# Designing a nanobody against a halobacterial output domain

A phenylalanine in a β-strand marks our site on the target, a halobacterial output domain-containing protein from Halobacteriales. The binder is a 124-residue nanobody. Every structure and outcome here is computed; none is measured.

Target sequence: MRRRVTDGGNSVDPTDRTAVRDHLERFSGSGTVTETDDGTLRADFSGRTHVAVAPDGTLDTGMPLHSFAGTPERLVFDHDSGELRAELDGESVYVFRRP

Starting nanobody: QVQLVESGGGLVQAGGSLKVSCAASGRTLDDLQTAWFRQAPGKEREFVSGIIRGNITMYADSVKGRFTISRDNTKNTVSLQMDSLKPEDTAVYYCAAREKLSPFWERAEIYDYWGQGTQVTVSS

Computed backbone of the complex, before any changes:
Amino acid sequence: MRRRVTDGGNSVDPTDRTAVRDHLERFSGSGTVTETDDGTLRADFSGRTHVAVAPDGTLDTGMPLHSFAGTPERLVFDHDSGELRAELDGESVYVFRRP
Amino acid sequence: QVQLVESGGGLVQAGGSLKVSCAASGRTLDDLQTAWFRQAPGKEREFVSGIIRGNITMYADSVKGRFTISRDNTKNTVSLQMDSLKPEDTAVYYCAAREKLSPFWERAEIYDYWGQGTQVTVSS
């Protein structure tokens, strides 16, 4: 059960396209989010790093030393600290730090 | 208590494939954060890949695209399919598990349970 689906919340349902786009744009910078033909929202950062969220909520990230993929229950954007967290069962299972 | 037993190691030619498996008892792997680490002679143990429920996987960059981690809940096993093997992949491969989920996948110290390891040797 989702706690909320709002444009203003830092915790978003990864399948909520509007919320994901709004938060990714804020997180990566206005005009930096692209959409692929399959509807995946993608933000690219320096050093070949990226965050991508598919329409089904699948998170795919690339960092120099690792890659993460899977379908978390929530994405939590901490815009002040530059962290994106993926959560499952209320626990953080991945943290992407904005370069 | 969780017990982990690795199997499937062996000698393989460079460019070949090998599958290692980790059988768990005491807990279902679906409830655990499971990872493969490896250790080559003279080197520190390093993270290879990990898996938790929800199709969530993590791969070290050095093995991405060549290794595939999977879980079989019926057999309570986690497996690592290793393709396009290189001599640099030669190591003892260890299965590790943790009960509480954590974002620190690559830190060996977070894992509470370890198998004895299985040797993988890739000849040129």
């Amino acid at each position: 059960m989702r706690r909320r689906v709002t444009d203003g919340g830092n915790s978003v349902d990864p399948t909520d396209r509007t919320a994901v786009r709004d938060h990714l744009e804020r997180f990566s910078g206005s005009g930096t989010v692209t959409e692929t033909d399959d509807g995946t929202l993608r933000a690219d950062f320096s050093g070949r790093t990226h965050v991508a969220v598919a329409p089904d909520g699948t998170l795919d990230t690339g960092m120099p030393l690792h890659s993460f993929a899977g379908t978390p229950e929530r994405l939590v954007f901490d815009h002040d600290s530059g962290e994106l967290r993926a959560e499952l069962d209320g626990e953080s299972v991945y943290v992407f730090r904005r370069p | 208590q969780v017990q982990l037993v690795e199997s499937g190691g062996g000698l393989v030619q460079a460019g070949g494939s090998l599958k290692v498996s980790c059988a768990a008892s005491g807990r279902t792997l679906d409830d655990l954060q499971t990872a493969w680490f490896r250790q080559a002679p003279g080197k520190e143990r390093e993270f290879v890949s990990g898996i938790i429920r929800g199709n969530i996987t993590m791969y070290a960059d050095s093995v991405k695209g060549r290794f595939t981690i999977s879980r079989d809940n019926t057999k309570n096993t986690v497996s690592l399919q290793m393709d396009s093997l290189k001599p640099e992949d030669t190591a003892v491969y260890y299965c590790a598990a943790r009960e509480k989920l954590s974002p620190f996948w690559e830190r060996a110290e977070i894992y509470d349970y370890w198998g004895q390891g299985t040797q993988v040797t890739v000849s040129s």

Numbering is sequential along each chain, with no antibody scheme. The phenylalanine is target F68, and the nanobody's CDR2 runs alongside its strand. CDR3 meets a second target strand around V93. Each candidate is compared with the reference, the best design so far.

## M to N at position 58

In CDR2, M58 rests against target H66, F68 and Y94. For this substitution, predicted binding is lower. Asparagine only grazes those residues and target S67, and a new salt bridge from binder R53 to target E73 does not compensate. A short, polar side chain probably covers the aromatic rings poorly.

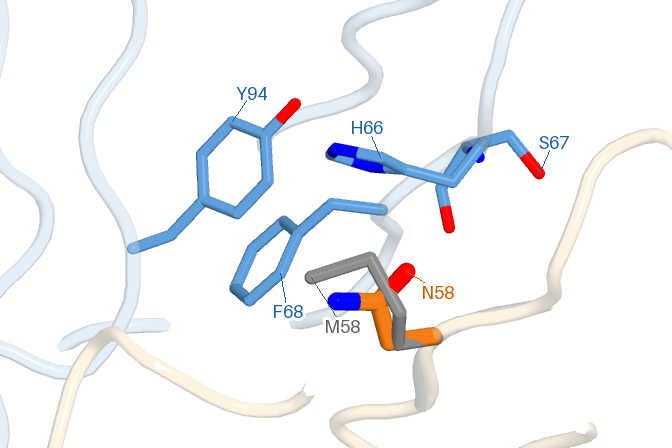
M to N at position 58 beside target H66, S67, F68 and Y94, with the old side chain gray, the new one orange and the target blue. Only one of the repeated predictions is pictured each time, with dashes for its possible hydrogen bonds; the text counts only contacts that most of the models share.

## T to V at position 57

T57 in CDR2 makes a backbone hydrogen bond with target A69. Next to the reference, the valine variant is predicted to bind better, and it becomes the new reference. A methyl replaces a hydroxyl while the same bond persists, so the contacts offer no clear explanation.

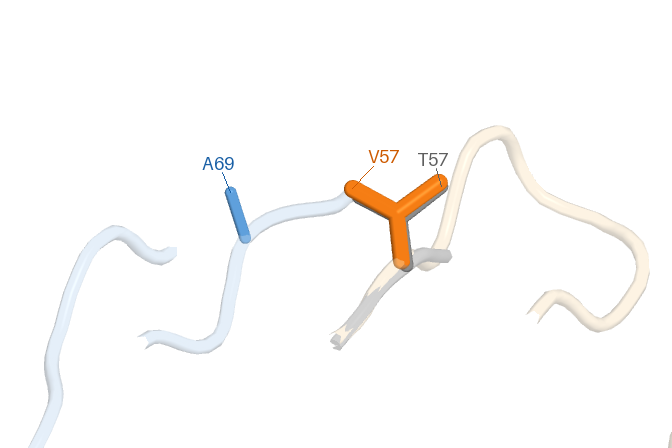
T to V at position 57, with target A69.

## L to I at position 101

L101 in CDR3 touches target L88 and V93. It seems from the model that the isoleucine variant binds far less strongly. The side chain now reaches only V93, and binder G54 and I56 lose hold of target T71, though binder E106 gains a hydrogen bond to target H66. Branching next to the backbone may fit badly here and shift the binder.

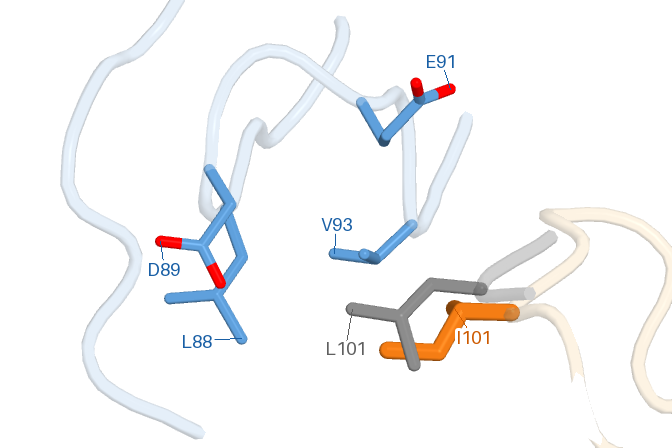
L to I at position 101, with target L88, D89, E91 and V93.

## W to V at position 105

W105 in CDR3 hydrogen-bonds to the backbone of target V93. Introducing valine sharply lowers predicted affinity. Valine touches target H66 but cannot replace that bond, and binder contacts with target P64, T71 and Y94 also go. The large indole, with its NH donor, probably helps seat the whole interface.

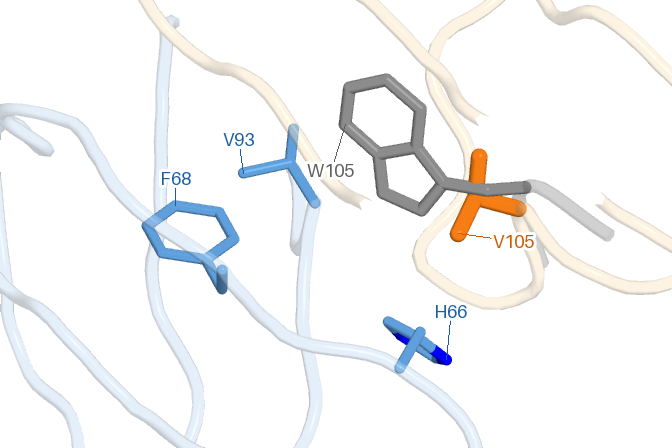
W to V at position 105, with target H66, F68 and V93.

## L to F at position 101

The reference still has L101 against target L88 and V93. For phenylalanine, predicted binding is about steady, so leucine stays. The ring keeps both contacts. Like leucine and unlike isoleucine, it is unbranched at the β-carbon, suggesting that shape matters more than size here.

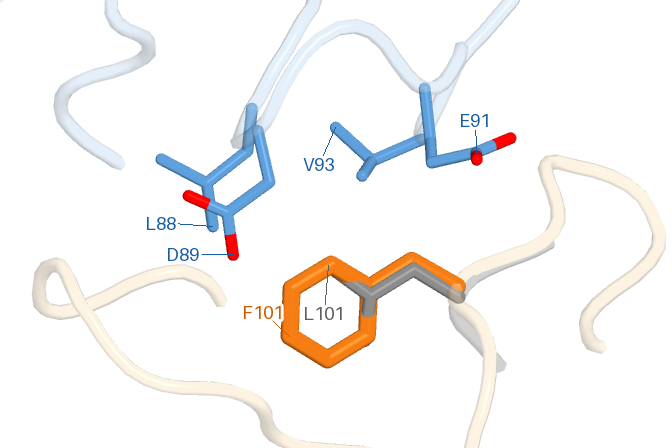
L to F at position 101, with target L88, D89, E91 and V93.

## G to R at position 54

G54 in CDR2 shares a backbone hydrogen bond with target T71. The arginine variant is predicted to bind better than the reference, and replaces it. Yet R54 has no persistent target contact. An effect on loop shape or overall charge is possible, but the contacts do not explain the gain.

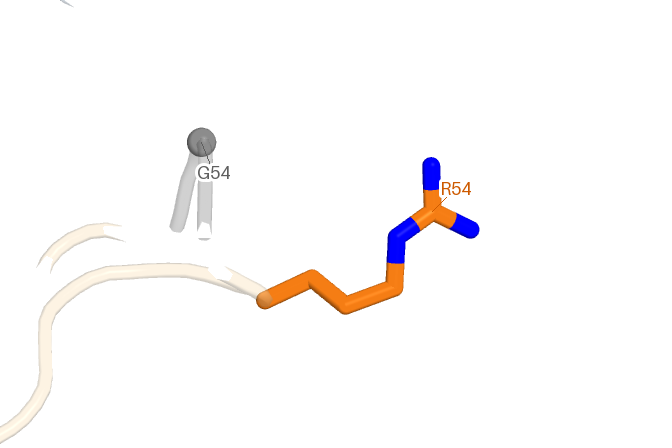
G to R at position 54, with the old binder laid onto the new pose and no target residue near enough to draw.

## V to T at position 57

In the current reference, V57 both touches target A69 and bonds to its backbone. Restoring threonine appears to weaken binding in the model. The hydrogen bond survives but the packing does not. Valine's advantage over threonine therefore holds with R54 present.

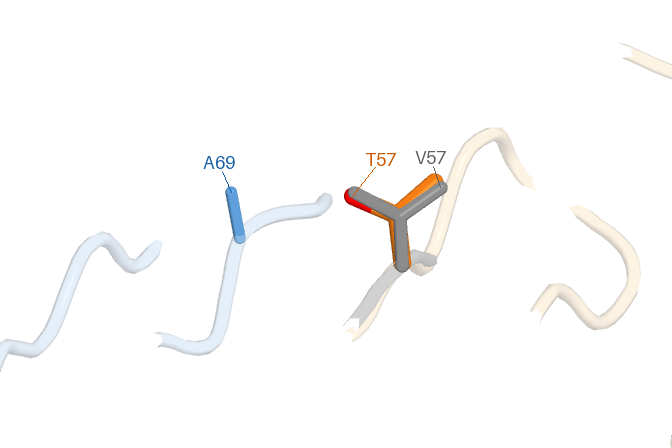
V to T at position 57, with target A69.

## V to I at position 57

This substitution adds a carbon to the same valine beside target A69. Introducing isoleucine leaves predicted affinity about unchanged, and valine stays. The backbone bond remains, the packing against A69 goes, and binder I52 picks up target L88. That packing is apparently not essential.

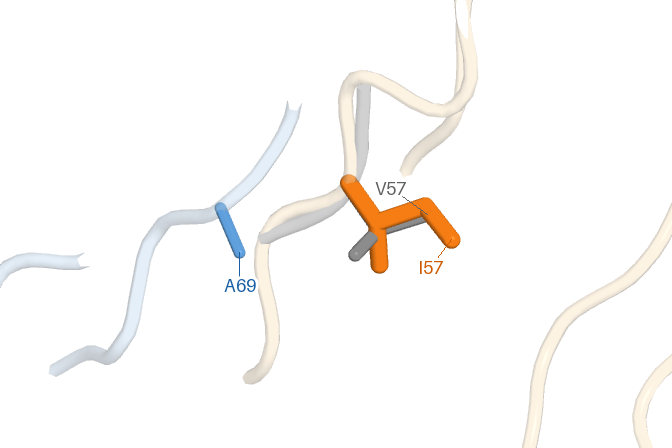
V to I at position 57, with target A69.

## E to D at position 106

E106 in CDR3 only brushes target L65 and H66. For aspartate, predicted binding is lower. The shorter side chain keeps the charge and actually makes firmer contact with H66, so the contacts leave this loss unexplained.

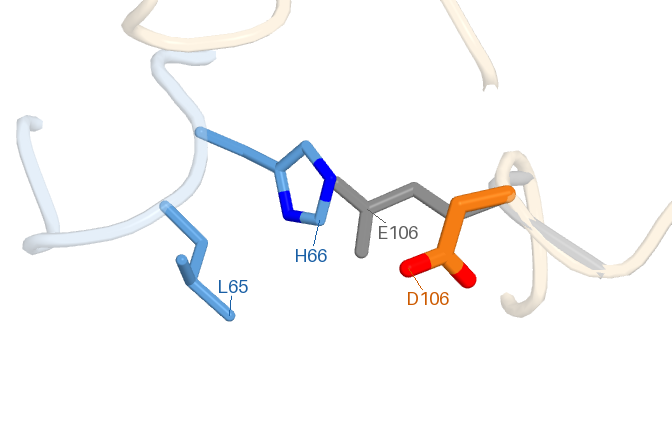
E to D at position 106, with target L65 and H66.

## Y to S at position 59

Y59 in CDR2 pairs its backbone with that of target S67. The serine variant is predicted to bind about as well as the reference, which stands. The pairing persists. Elsewhere, binder I52, R53 and R54 gain contacts with target L88, E73 and T71 respectively, while binder P103 loses target V95. The ring seems dispensable, as suits a main-chain interaction.

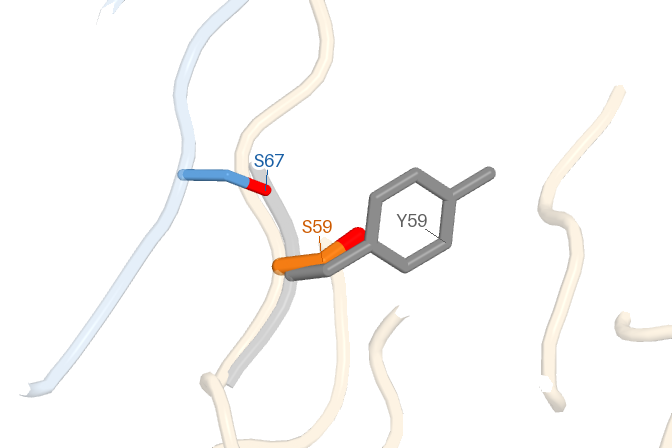
Y to S at position 59, with target S67.

## M to L at position 58

M58 lies against target H66, F68 and Y94. It seems that the leucine variant binds about as strongly in the model, and methionine stays. Leucine keeps all three contacts. Together with the asparagine result, this suggests a need for a sizeable nonpolar side chain.

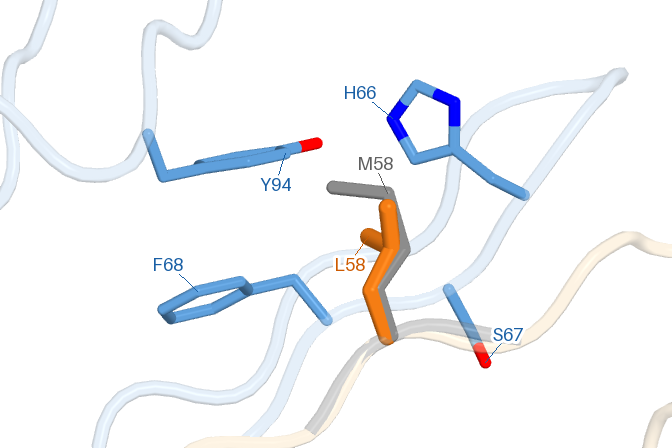
M to L at position 58, with target H66, S67, F68 and Y94.

## R to N at position 53

R53 in CDR2 leans on target L88 and forms a salt bridge with target D89. Introducing asparagine lowers predicted affinity. The bridge disappears and L88 is only grazed. Arginine probably serves twice, with its long stem against the leucine and its positive tip at the aspartate.

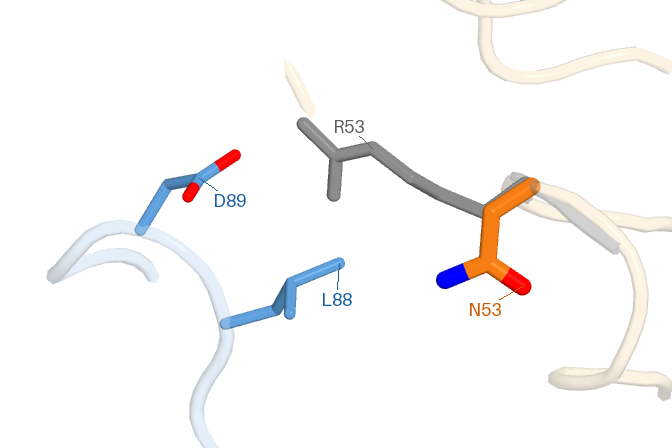
R to N at position 53, with target L88 and D89.

## Y to T at position 59

Y59 again offers its backbone to target S67. For threonine, predicted binding is roughly steady, and tyrosine stays. The hydrogen bond is intact, as with serine, supporting the idea that the main chain does the work here.

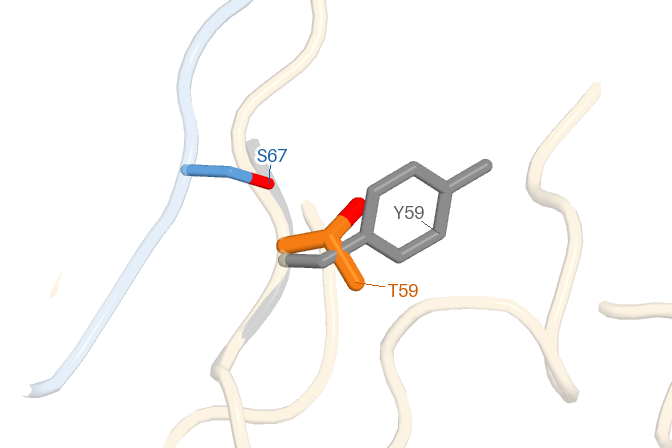
Y to T at position 59, with target S67.

## K to Y at position 100

K100 in CDR3 lies against target E91. Next to the reference, the tyrosine variant is predicted to bind far worse. It finds no lasting target contact. A flexible, positive side chain plausibly suits this acidic neighbor better than a neutral ring, although no salt bridge is modelled for the lysine.

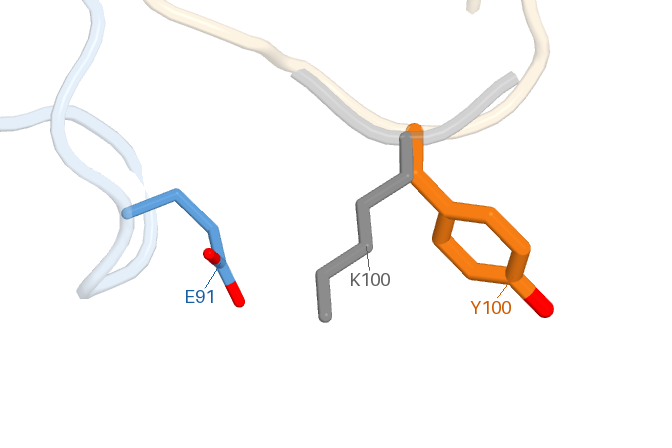
K to Y at position 100, with target E91.

## I to W at position 52

I52 in CDR2 sits against target V93. The tryptophan variant seems to bind far less strongly in the model. It only skims target L88 and V93, while binder L101 loses L88 and binder P103 loses V93. A new hydrogen bond from binder E106 to target H66 does not make up for this. The bulky ring probably crowds a snug nonpolar cluster.

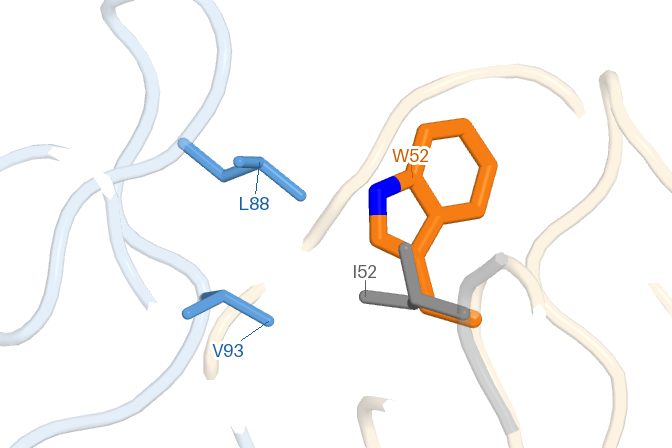
I to W at position 52, with target L88 and V93.

## I to L at position 56

I56 in CDR2 touches target F68, G70 and L88. Introducing leucine raises predicted affinity, and this candidate becomes the reference. L56 keeps F68 and G70 and trades L88 for V93, while binder L101 loses target L88 and binder P103 loses target V95. Moving the branch outward may improve the fit between F68 and V93 enough to outweigh those losses.

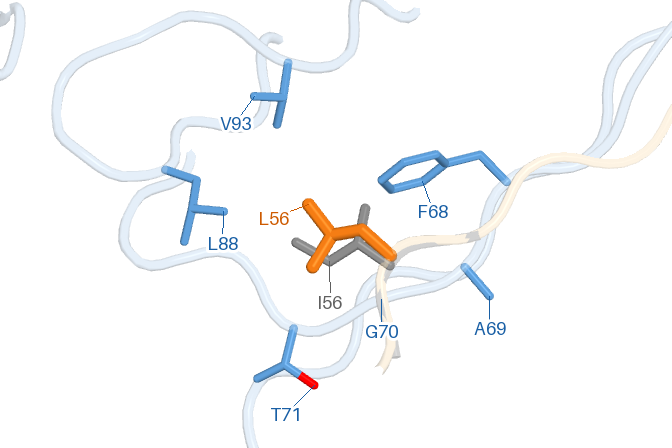
I to L at position 56, with target F68, A69, G70, T71, L88 and V93.

## V to Q at position 57

V57 still touches target A69 and bonds to its backbone. For glutamine, predicted binding is about steady, so valine stays. Only the backbone bond remains. Since polar glutamine does as well as valine, hydrophobicity alone cannot explain why threonine does worse.

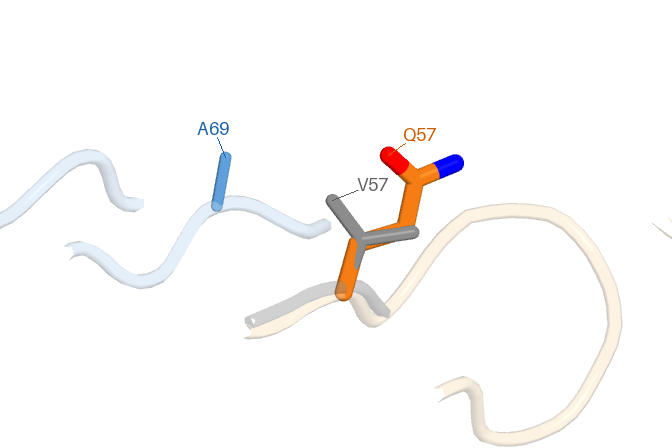
V to Q at position 57, with target A69.

## P to G at position 103

P103 in CDR3 nestles against target S92, V93 and Y94. The glycine variant is predicted to bind worse than the reference. It makes only glancing contact with all three, and binder L56 loses target V93. Proline likely supplies both a packing surface and loop stiffness, and glycine offers neither.

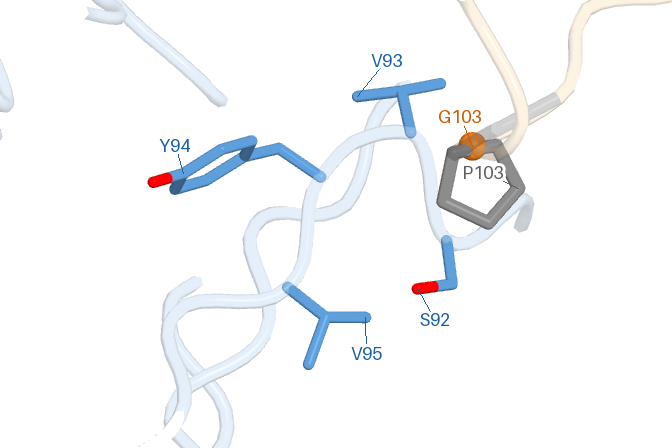
P to G at position 103, with target S92, V93, Y94 and V95.

## The resulting design

The best design carries G to R at position 54, I to L at position 56 and T to V at position 57, all in CDR2. It is predicted to bind far better than the starting nanobody, and its interface is modelled with confidence.

Final nanobody: QVQLVESGGGLVQAGGSLKVSCAASGRTLDDLQTAWFRQAPGKEREFVSGIIRRNLVMYADSVKGRFTISRDNTKNTVSLQMDSLKPEDTAVYYCAAREKLSPFWERAEIYDYWGQGTQVTVSS

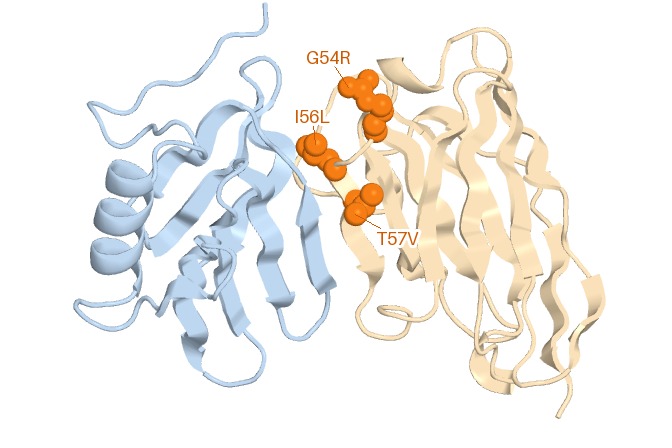
The whole final complex, with the target pale blue, the binder pale orange and the side chains that differ from the start as orange spheres.

## What this target wants

The predictions favor a binder that pairs its backbone with target L65, S67 and A69, here through positions 61, 59 and 57. Position 59 accepts tyrosine, serine or threonine. Position 57 accepts valine, isoleucine or glutamine, but fares worse with threonine.

Over the target surface formed by H66, F68, V93 and Y94, they favor well-fitted nonpolar side chains on the binder: isoleucine at 52, leucine at 56, methionine or leucine at 58, leucine or phenylalanine at 101, and proline at 103. Tryptophan at 105 adds a hydrogen bond to the backbone of target V93.

At the acidic edge, they favor binder R53 facing target D89 and binder K100 near target E91. Binder R54 and E106 are also preferred, for reasons the contacts do not reveal.

The largest predicted losses mark what most to avoid: tryptophan at 52, tyrosine at 100, isoleucine at 101 and valine at 105. Asparagine at 53 or 58, glycine at 103 and aspartate at 106 are disfavored too.